Engineer: The target is a bacterial DUF7660 domain-containing protein, and the binder is an antibody Fv.

Target sequence: MGDRLFEVLEAVQDEASFVGFAELLAADRRSADSLAITLDGFQGEWANQSIADFLEAASAWATSSSFGELPGPKPSNPWQAFALFLWAGRIYE

Starting design: VH: EVQLVQSGAEVKKPGESLKISCKGSGYRFEKYQIGWVRQMPGKGLEWMGMIFPPFSDTSYSPSFQGQVTISADKSITTAYLQWSSLKASDTAMYYCARIELRLKNGRPPPWGQGTLVTVSS VL: DIVMTQTPLSSPVTLGQPASISCRSSQSVLDPLLGTQLSWLQQRPGQPPRLLIYKVSNRLSGVPDRFSGSGAGTDFTLKISRVEAEDVGVYYCMQTYRGTITFGGGTKVEIK

Folding the sequences together gives this model.
């Protein structure tokens, strides 16, 4: 199965759908709190457990990809671009 | 345990297409970028580009923009490097590597073993 | 593109003696968030490259402490305090500033 949260991200197109995605992401982070950190440093699907690591990961993705504007697939709208930024904070190394 | 395993050596003629692969195992493939590096016989390393599989966003070195296609299929944890029309100058060793711009855990990122591509008439 | 210039091209050394490799970047590779994005790779004969040092001076796990990196601004150095037979190979500096990646031309370390 695909990642349900990623499917919600793919559907982000406006303020309401973006806020809905952010709320699900926050709930996902809270659910991960009860999980052990695995040998690869993940807690559930989260590569980043601190606010600092989360923001660093999102920023590193944004700068290395020019916010997804480099040649290749690009976000379909600004709200989805913001959602991708938050997703990168969850998983980006 | 963490590995990148590349497809086998290729002998091709100019004008032929080619797609070589890099399969990741023992780690969360969809969480990391995969890059491609060319090394022509007796020469140094050249950066070709990379992909972040979850977003399928790619970046290419200017020298390789429009010359190759980098792609991934996360369902089989595999990245690809592809030519539509090979040239003799494409003869080289090609490496894939896991790219970690943050390196927060201090562990060495894996490199593939290399795929030798020979293009000759 | 950020050009990485490496010297020397070849460094023949006597076993047990030090080696020093220089790398100069054409511009700053300092990221305000991630630090100085300068790394060193080792490629032993017939093998793929491997990362030795990141952020100028941080050794990856499993890298012997005879390897050390230093530098400031645009000038960086990799030192091997006492060269061993297993250190034979080609060493590359690499910059990763803002996801742009380029390599130095390489320095061959060999035993005389």
């Amino acid at each position: 199965m695909g990642d349900r949260l990623f499917e919600v991200l793919e559907a982000v197109q406006d303020e309401a759908s973006f806020v809905g995605f952010a709320e699900l992401l926050a709930a996902d982070r809270r659910s991960a709190d009860s999980l052990a950190i695995t040998l690869d440093g993940f807690q559930g699907e989260w590569a980043n457990q601190s606010i600092a690591d989360f923001l660093e990961a999102a920023s590193a993705w944004a700068t290395s990809s020019s916010f997804g504007e480099l040649p290749g697939p690009k976000p379909s709208n600004p709200w989805q671009a913001f959602a991708l930024f938050l997703w990168a904070g969850r998983i980006y190394e | 345990e963490v590995q990148l395993v590349q497809s086998g050596a290729e002998v091709k003629k100019p004008g032929e297409s080619l797609k070589i692969s890099c399969k990741g195992s023992g780690y969360r493939f969809e969480k990391y970028q995969i890059g491609w590096v060319r090394q022509m016989p007796g020469k140094g390393l050249e950066w070709m580009g990379m992909i972040f599989p979850p977003f399928s966003d790619t970046s290419y070195s200017p020298s390789f923009q429009g010359q190759v296609t980098i792609s991934a299929d996360k369902s089989i944890t595999t990245a690809y490097l592809q030519w539509s029309s090979l040239k003799a100058s494409d003869t080289a060793m090609y490496y894939c590597a896991r790219i970690e711009l943050r390196l927060k855990n201090g562990r060495p990122p894996p490199w593939g073993q290399g795929t030798l591509v020979t293009v000759s008439s | 593109d950020i050009v990485m210039t490496q010297t020397p091209l070849s460094s023949p050394v006597t076993l047990g003696q030090p080696a020093s490799i220089s790398c100069r970047s054409s511009q700053s590779v300092l990221d305000p968030l991630l630090g100085t994005q300068l790394s060193w790779l080792q490629q032993r004969p017939g093998q793929p490259p491997r990362l030795l040092i990141y952020k100028v001076s941080n050794r990856l796990s499993g890298v012997p402490d005879r390897f050390s990196g230093s530098g400031a601004g645009t000038d960086f150095t990799l030192k091997i305090s006492r060269v061993e037979a297993e250190d034979v190979g080609v060493y590359y500096c690499m910059q990763t500033y803002r996801g742009t990646i380029t390599f130095g031309g390489g320095t061959k370390v060999e035993i005389k």

What is the site like?

Analyst: It spans helices and loops, mixing hydrophobic target residues such as W61, W87 and Y92 with acidic ones such as E45, E56 and the terminal E93. Numbering runs sequentially along each chain, not by an antibody scheme. Every structure and change in binding here is predicted, and none is measured.

Engineer: The first trial is heavy Q33H. What happens?

Analyst: Heavy Q33 hydrogen-bonds to target Y92 and lies against it. The swap ranks better and becomes the incumbent, the design the next trial builds on. Histidine keeps both contacts, while heavy K31 gains a backbone hydrogen bond with target E93 and heavy K104 loses its salt bridge to target D53. A rigid polar ring may seat Y92 more neatly.

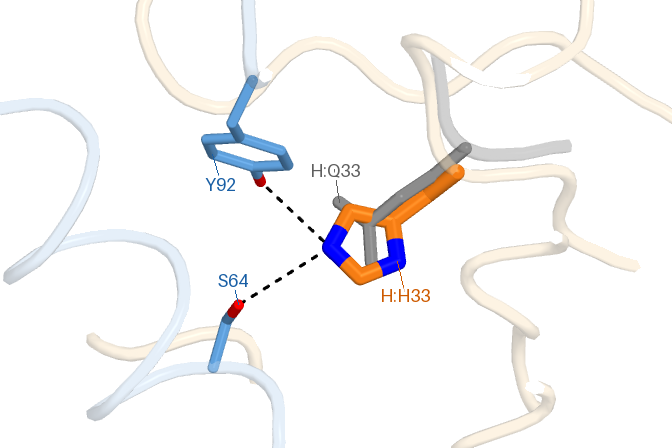
Heavy Q33H near target S64 and Y92, with the old side chain gray, the new one orange and target residues blue. In every panel, a dashed line is a polar contact in that particular model; only those that persist from model to model count as bonds in the text.

Engineer: What about heavy H33N + heavy R102L + light L34R?

Analyst: Heavy H33 bonds to target Y92. Heavy R102 hydrogen-bonds to target N48 and nearby backbone and forms salt bridges with D53 and E56, while light L34 touches E56. This ranks worse. Asparagine retains Y92 and light R34 adds target A60, but leucine loses the polar contacts of the arginine side chain. That loss is a plausible cause, though the swaps are not separated.

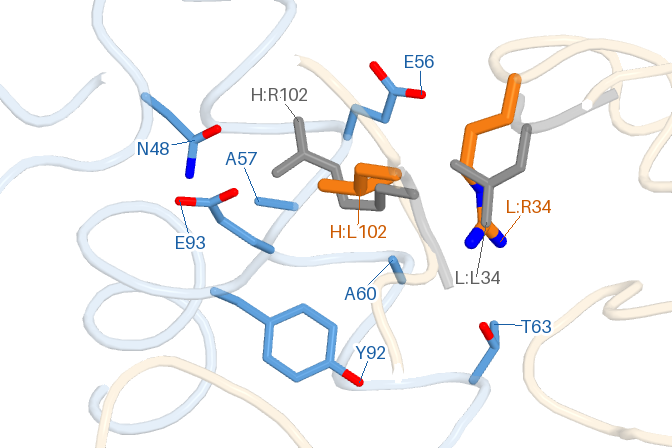
Heavy R102L and light L34R among target N48, E56, A57, A60 and E93.

Engineer: And heavy R28H + heavy L101F?

Analyst: Heavy R28 pairs with target D40 and E45 and also contacts T38, F42 and G44. Heavy L101 only grazes target S64 and Y92. The pair ranks better, and both carry forward. Histidine keeps just F42, while phenylalanine rests on S64, which gains a backbone hydrogen bond from light G99. A closer fit around S64 may outweigh the lost salt bridges, but neither swap can take sole credit.

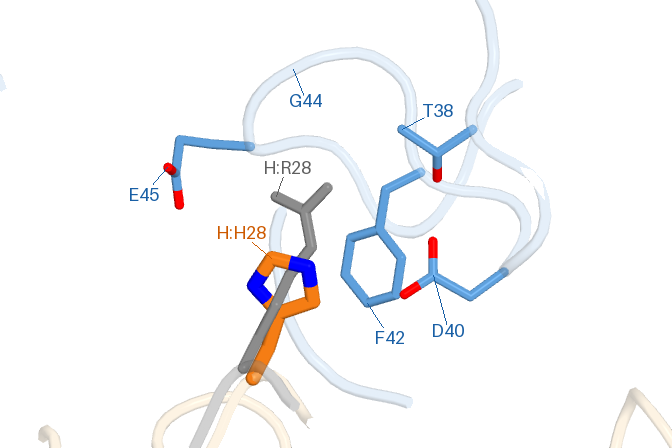
Heavy R28H beside target T38, D40, F42, G44 and E45.

Engineer: How does heavy F55Y + heavy D57E + heavy F101V fare?

Analyst: Heavy F55 nestles among target F6, W61, F67, L84 and W87. Heavy D57 hydrogen-bonds to target W61 and S65 and touches F67, and heavy F101 meets S64. The variant ranks far worse. It cannot be placed reliably on the target, so no contacts explain the drop.

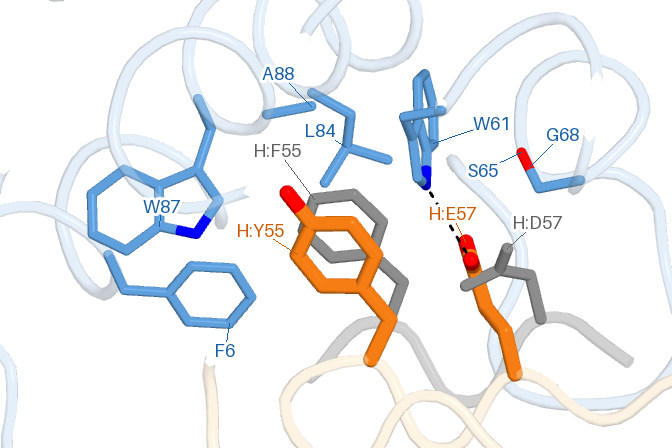
Heavy F55Y and D57E with target F6, W61, S65, L84 and W87.

Engineer: Suppose the swap is heavy D57I.

Analyst: Replacing the aspartate that bonds to target W61 and S65 ranks far worse. Isoleucine touches target W61 and K74 but makes neither bond, and heavy T58 loses its backbone bond to target S66. The small polar side chain probably helps align the two loops.

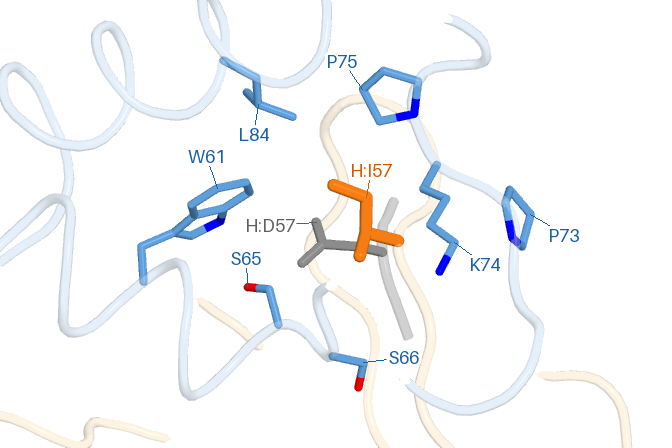
Heavy D57I near target W61, S65, S66 and K74.

Engineer: What does heavy F55Y do alone?

Analyst: The phenylalanine occupies that hydrophobic pocket around target W61, and adding a hydroxyl ranks far worse. Tyrosine keeps target F6 and W87 and reaches P73, but loses W61, F67 and L84. Burying a hydroxyl without a partner is costly, which may displace the ring.

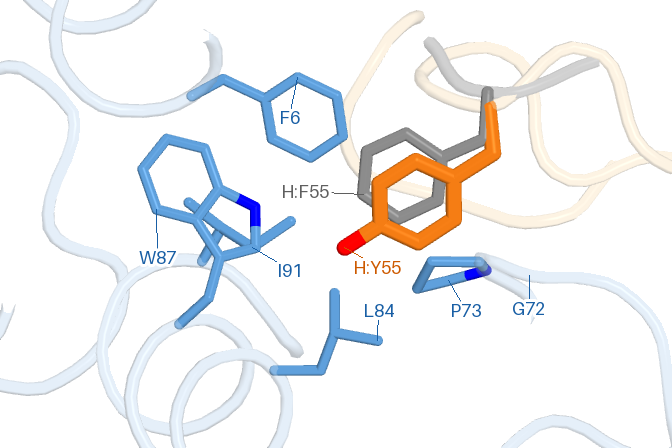
Heavy F55Y with target F6, P73, L84 and W87, the old binder overlaid on the new pose.

Engineer: Take heavy K31V + heavy F101D + light R98N.

Analyst: Heavy K31 forms a salt bridge with target E45, lies along F42 and I91, and bonds to E93 through the backbone. Heavy F101 covers target S64, and light R98 touches T63 and pairs with E69. Together the swaps rank far worse, with no dependable bound structure. Removing positive charges and adding a negative one may suit this acidic surface poorly.

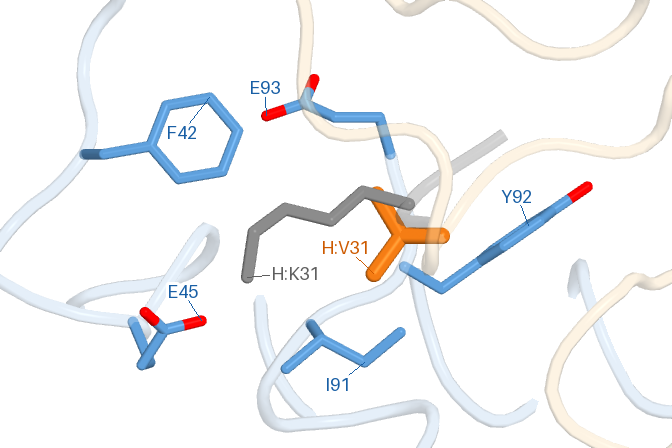
Heavy K31V near target F42, E45, I91 and E93, the variant overlaid on the earlier design's pose.

Engineer: And heavy F55S?

Analyst: This removes the ring from among target F6, W61, F67, L84 and W87, and it ranks far worse. The complex is too uncertain to interpret, but serine is presumably too small and polar to fill the pocket.

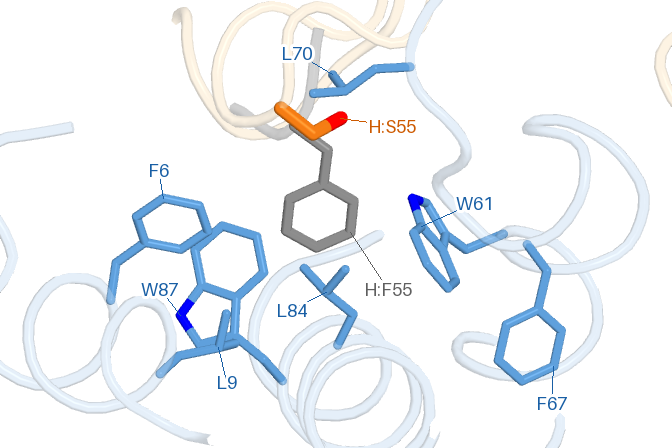
Heavy F55S amid target F6, W61, F67, L84 and W87.

Engineer: Where does heavy K31S land?

Analyst: The lysine contacts target F42, E45, I91 and E93. Serine ranks better and joins the incumbent. It gives up the salt bridge, but hydrogen-bonds to the backbone of I91 and keeps the backbone bond with E93. Heavy E30 also no longer sits near the like-charged target E45. Close backbone pairing and less repulsion seem to be worth more than the salt bridge.

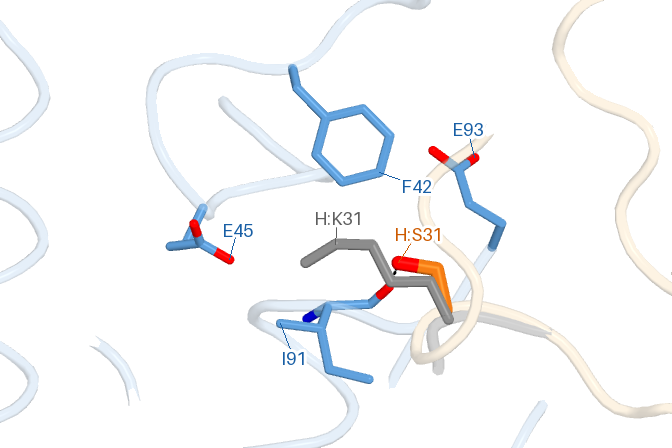
Heavy K31S beside target F42, E45, I91 and E93.

Engineer: What comes of light R98V?

Analyst: Light R98 rests on target T63 and pairs with E69. The swap ranks worse. Valine still touches T63, so the missing charge pair is the likely cost.

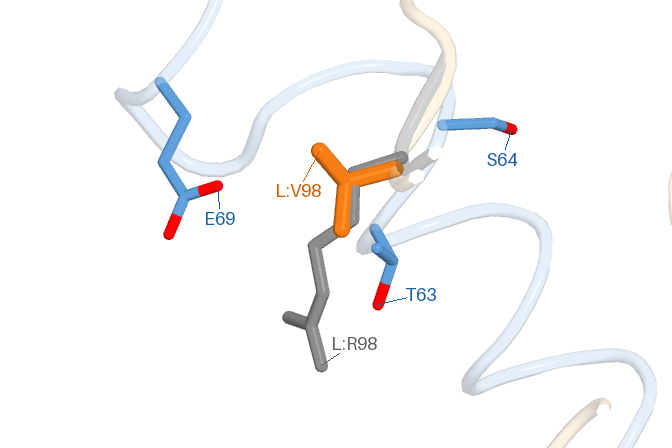
Light R98V near target T63, S64 and E69.

Engineer: How about heavy R102A?

Analyst: In the incumbent, heavy R102 stretches across target A57, A60, Y92 and E93, pairs with E56, and hydrogen-bonds to N48 and the backbones of D53 and Y92. Alanine ranks far worse. It merely brushes E93, and a new salt bridge from heavy K104 to target E56 apparently cannot compensate.

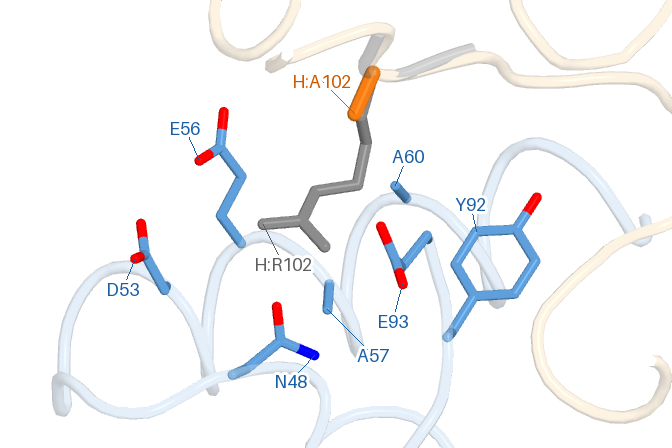
Heavy R102A among target N48, D53, E56, A60, Y92 and E93.

Engineer: And heavy R102K?

Analyst: The same network, from target N48 to E93, is at stake, and lysine also ranks far worse. It touches only target A60 and E93. Positive charge seems insufficient without arginine's flat guanidinium group, which donates hydrogen bonds in several directions.

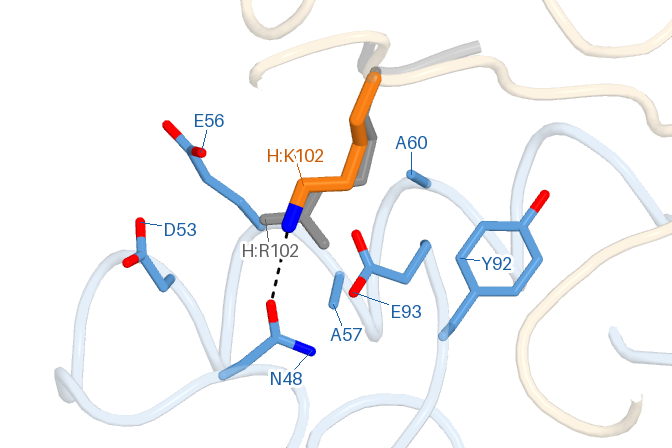
Heavy R102K among target N48, D53, E56, A60, Y92 and E93.

Engineer: Consider heavy S31I + heavy H33F + light L34Y.

Analyst: Heavy S31 bonds to the target backbone at I91 and E93, heavy H33 bonds to Y92, and light L34 lies against E56 and A60. The combination ranks far worse and has no trustworthy placement. Added bulk and lost side-chain hydrogen bonds could both contribute, but no swap can be singled out.

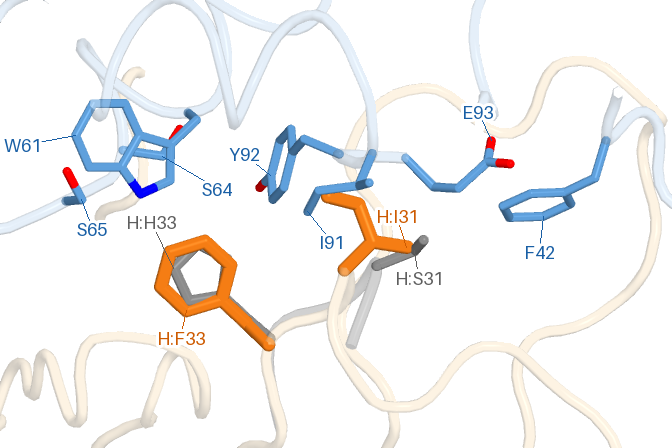
Heavy S31I and H33F near target F42, I91, Y92 and E93, the variant overlaid on the earlier design's pose.

Engineer: What happens with heavy F101Y?

Analyst: Heavy F101 sits against target S64. With tyrosine, the design ranks far worse. The S64 contact persists, heavy R102 gains a salt bridge to target D53, and heavy R107 loses a bond to the backbone of target L39. These changes hardly explain so large a fall. Perhaps the hydroxyl is poorly accommodated.

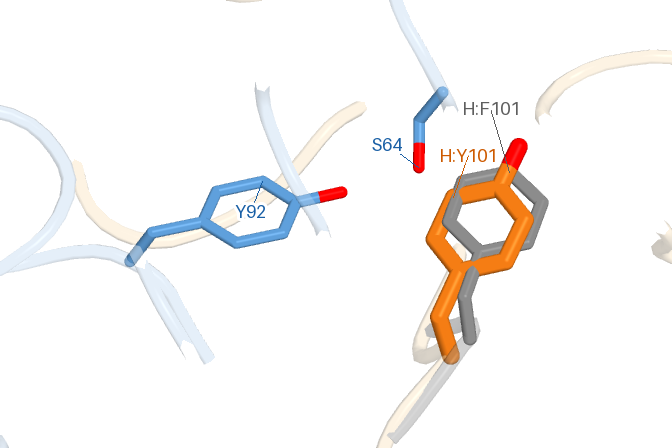
Heavy F101Y beside target S64 and Y92.

Engineer: And with heavy S31M?

Analyst: Serine bonds to the target backbone at I91 and E93. Methionine ranks far worse. It leans on target F42 and I91 but loses both bonds. The earlier lysine is long too, yet keeps the E93 bond and pairs with E45, so lost polar contacts are a likelier cause than length alone.

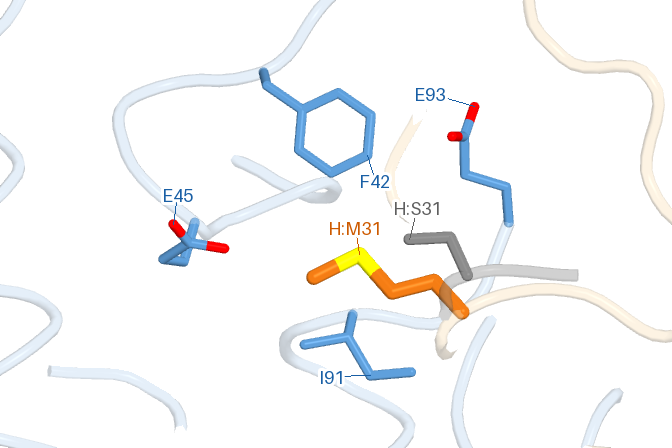
Heavy S31M near target F42, E45, I91 and E93.

Engineer: How does heavy H28R + heavy F101I + light T100R compare?

Analyst: Heavy H28 touches target F42 and here hydrogen-bonds to E45. Heavy F101 meets target S64, and light T100 scarcely reaches L70. This trial ranks better and becomes the incumbent. Heavy R28 keeps F42, pairs with E45 and bonds to the backbone of target G44. Heavy I101 fits against target S64 and Y92, with a backbone bond to E93, and light R100 lies on L70. Any of these may help, and their shares are unknown.

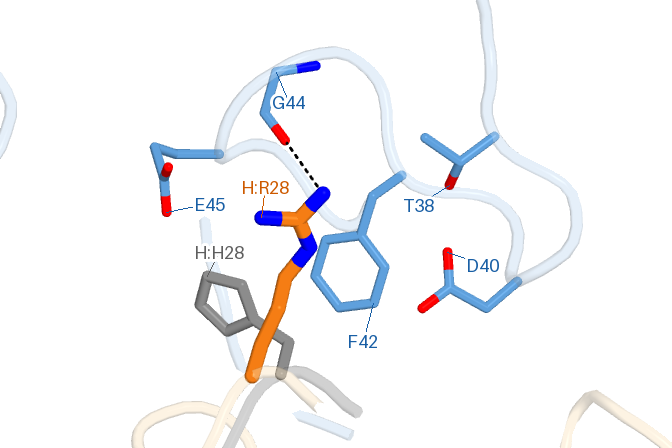
Heavy H28R beside target T38, D40, F42, G44 and E45.

Engineer: What about light L33F?

Analyst: Light L33 makes only glancing contact with target E56 and S59. Phenylalanine ranks worse. It just skims E56, adding bulk without new packing, and the contacts offer no clearer reason.

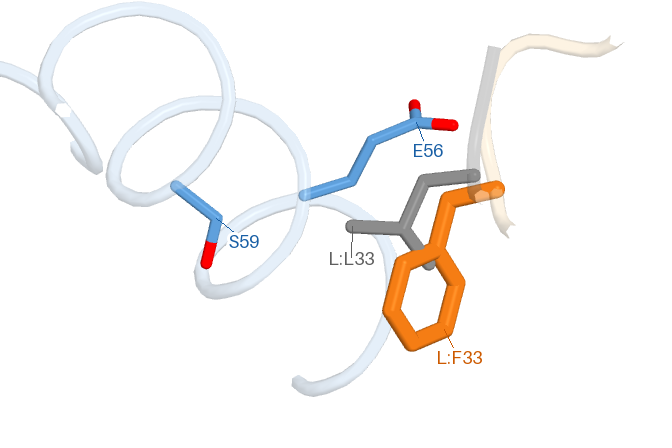
Light L33F near target E56 and S59.

Engineer: Which design is best overall?

Analyst: The incumbent, which differs from the start by heavy K31S + heavy Q33H + heavy L101I + light T100R, with heavy position 28 back at arginine. It ranks far better than the start in predicted binding, and its interface is modelled with confidence.

Final design: VH: EVQLVQSGAEVKKPGESLKISCKGSGYRFESYHIGWVRQMPGKGLEWMGMIFPPFSDTSYSPSFQGQVTISADKSITTAYLQWSSLKASDTAMYYCARIEIRLKNGRPPPWGQGTLVTVSS VL: DIVMTQTPLSSPVTLGQPASISCRSSQSVLDPLLGTQLSWLQQRPGQPPRLLIYKVSNRLSGVPDRFSGSGAGTDFTLKISRVEAEDVGVYYCMQTYRGRITFGGGTKVEIK

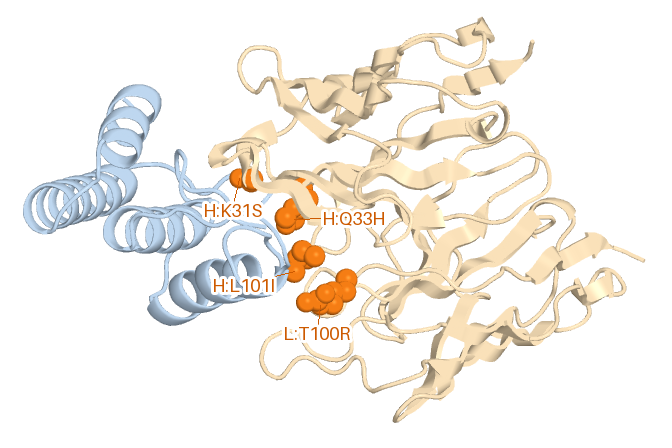
The whole final complex, with the target pale blue, the binder pale orange and side chains that differ from the start as orange spheres.

Engineer: So what does this target want from a binder?

Analyst: The predictions favor phenylalanine at heavy 55 for the hydrophobic pocket around target W61 and W87, and arginine at heavy 102 for the polar network around target N48, E56 and E93. Alongside those anchors they favor compact polar residues: serine at heavy 31 for the target backbone, histidine at heavy 33 for target Y92, and aspartate at heavy 57 beside target F67. Arginine at light 98 supplies a partner for target E69.

Heavy 101 appears to suit a nonpolar side chain such as isoleucine or phenylalanine, although isoleucine there and the arginines at heavy 28 and light 100 are supported only as a group. The predictions argue against tyrosine at heavy 55 or 101, serine at heavy 55, hydrophobic replacements at heavy 31, heavy 57 or light 98, and phenylalanine at light 33. At heavy 102, they disfavor even lysine in place of arginine.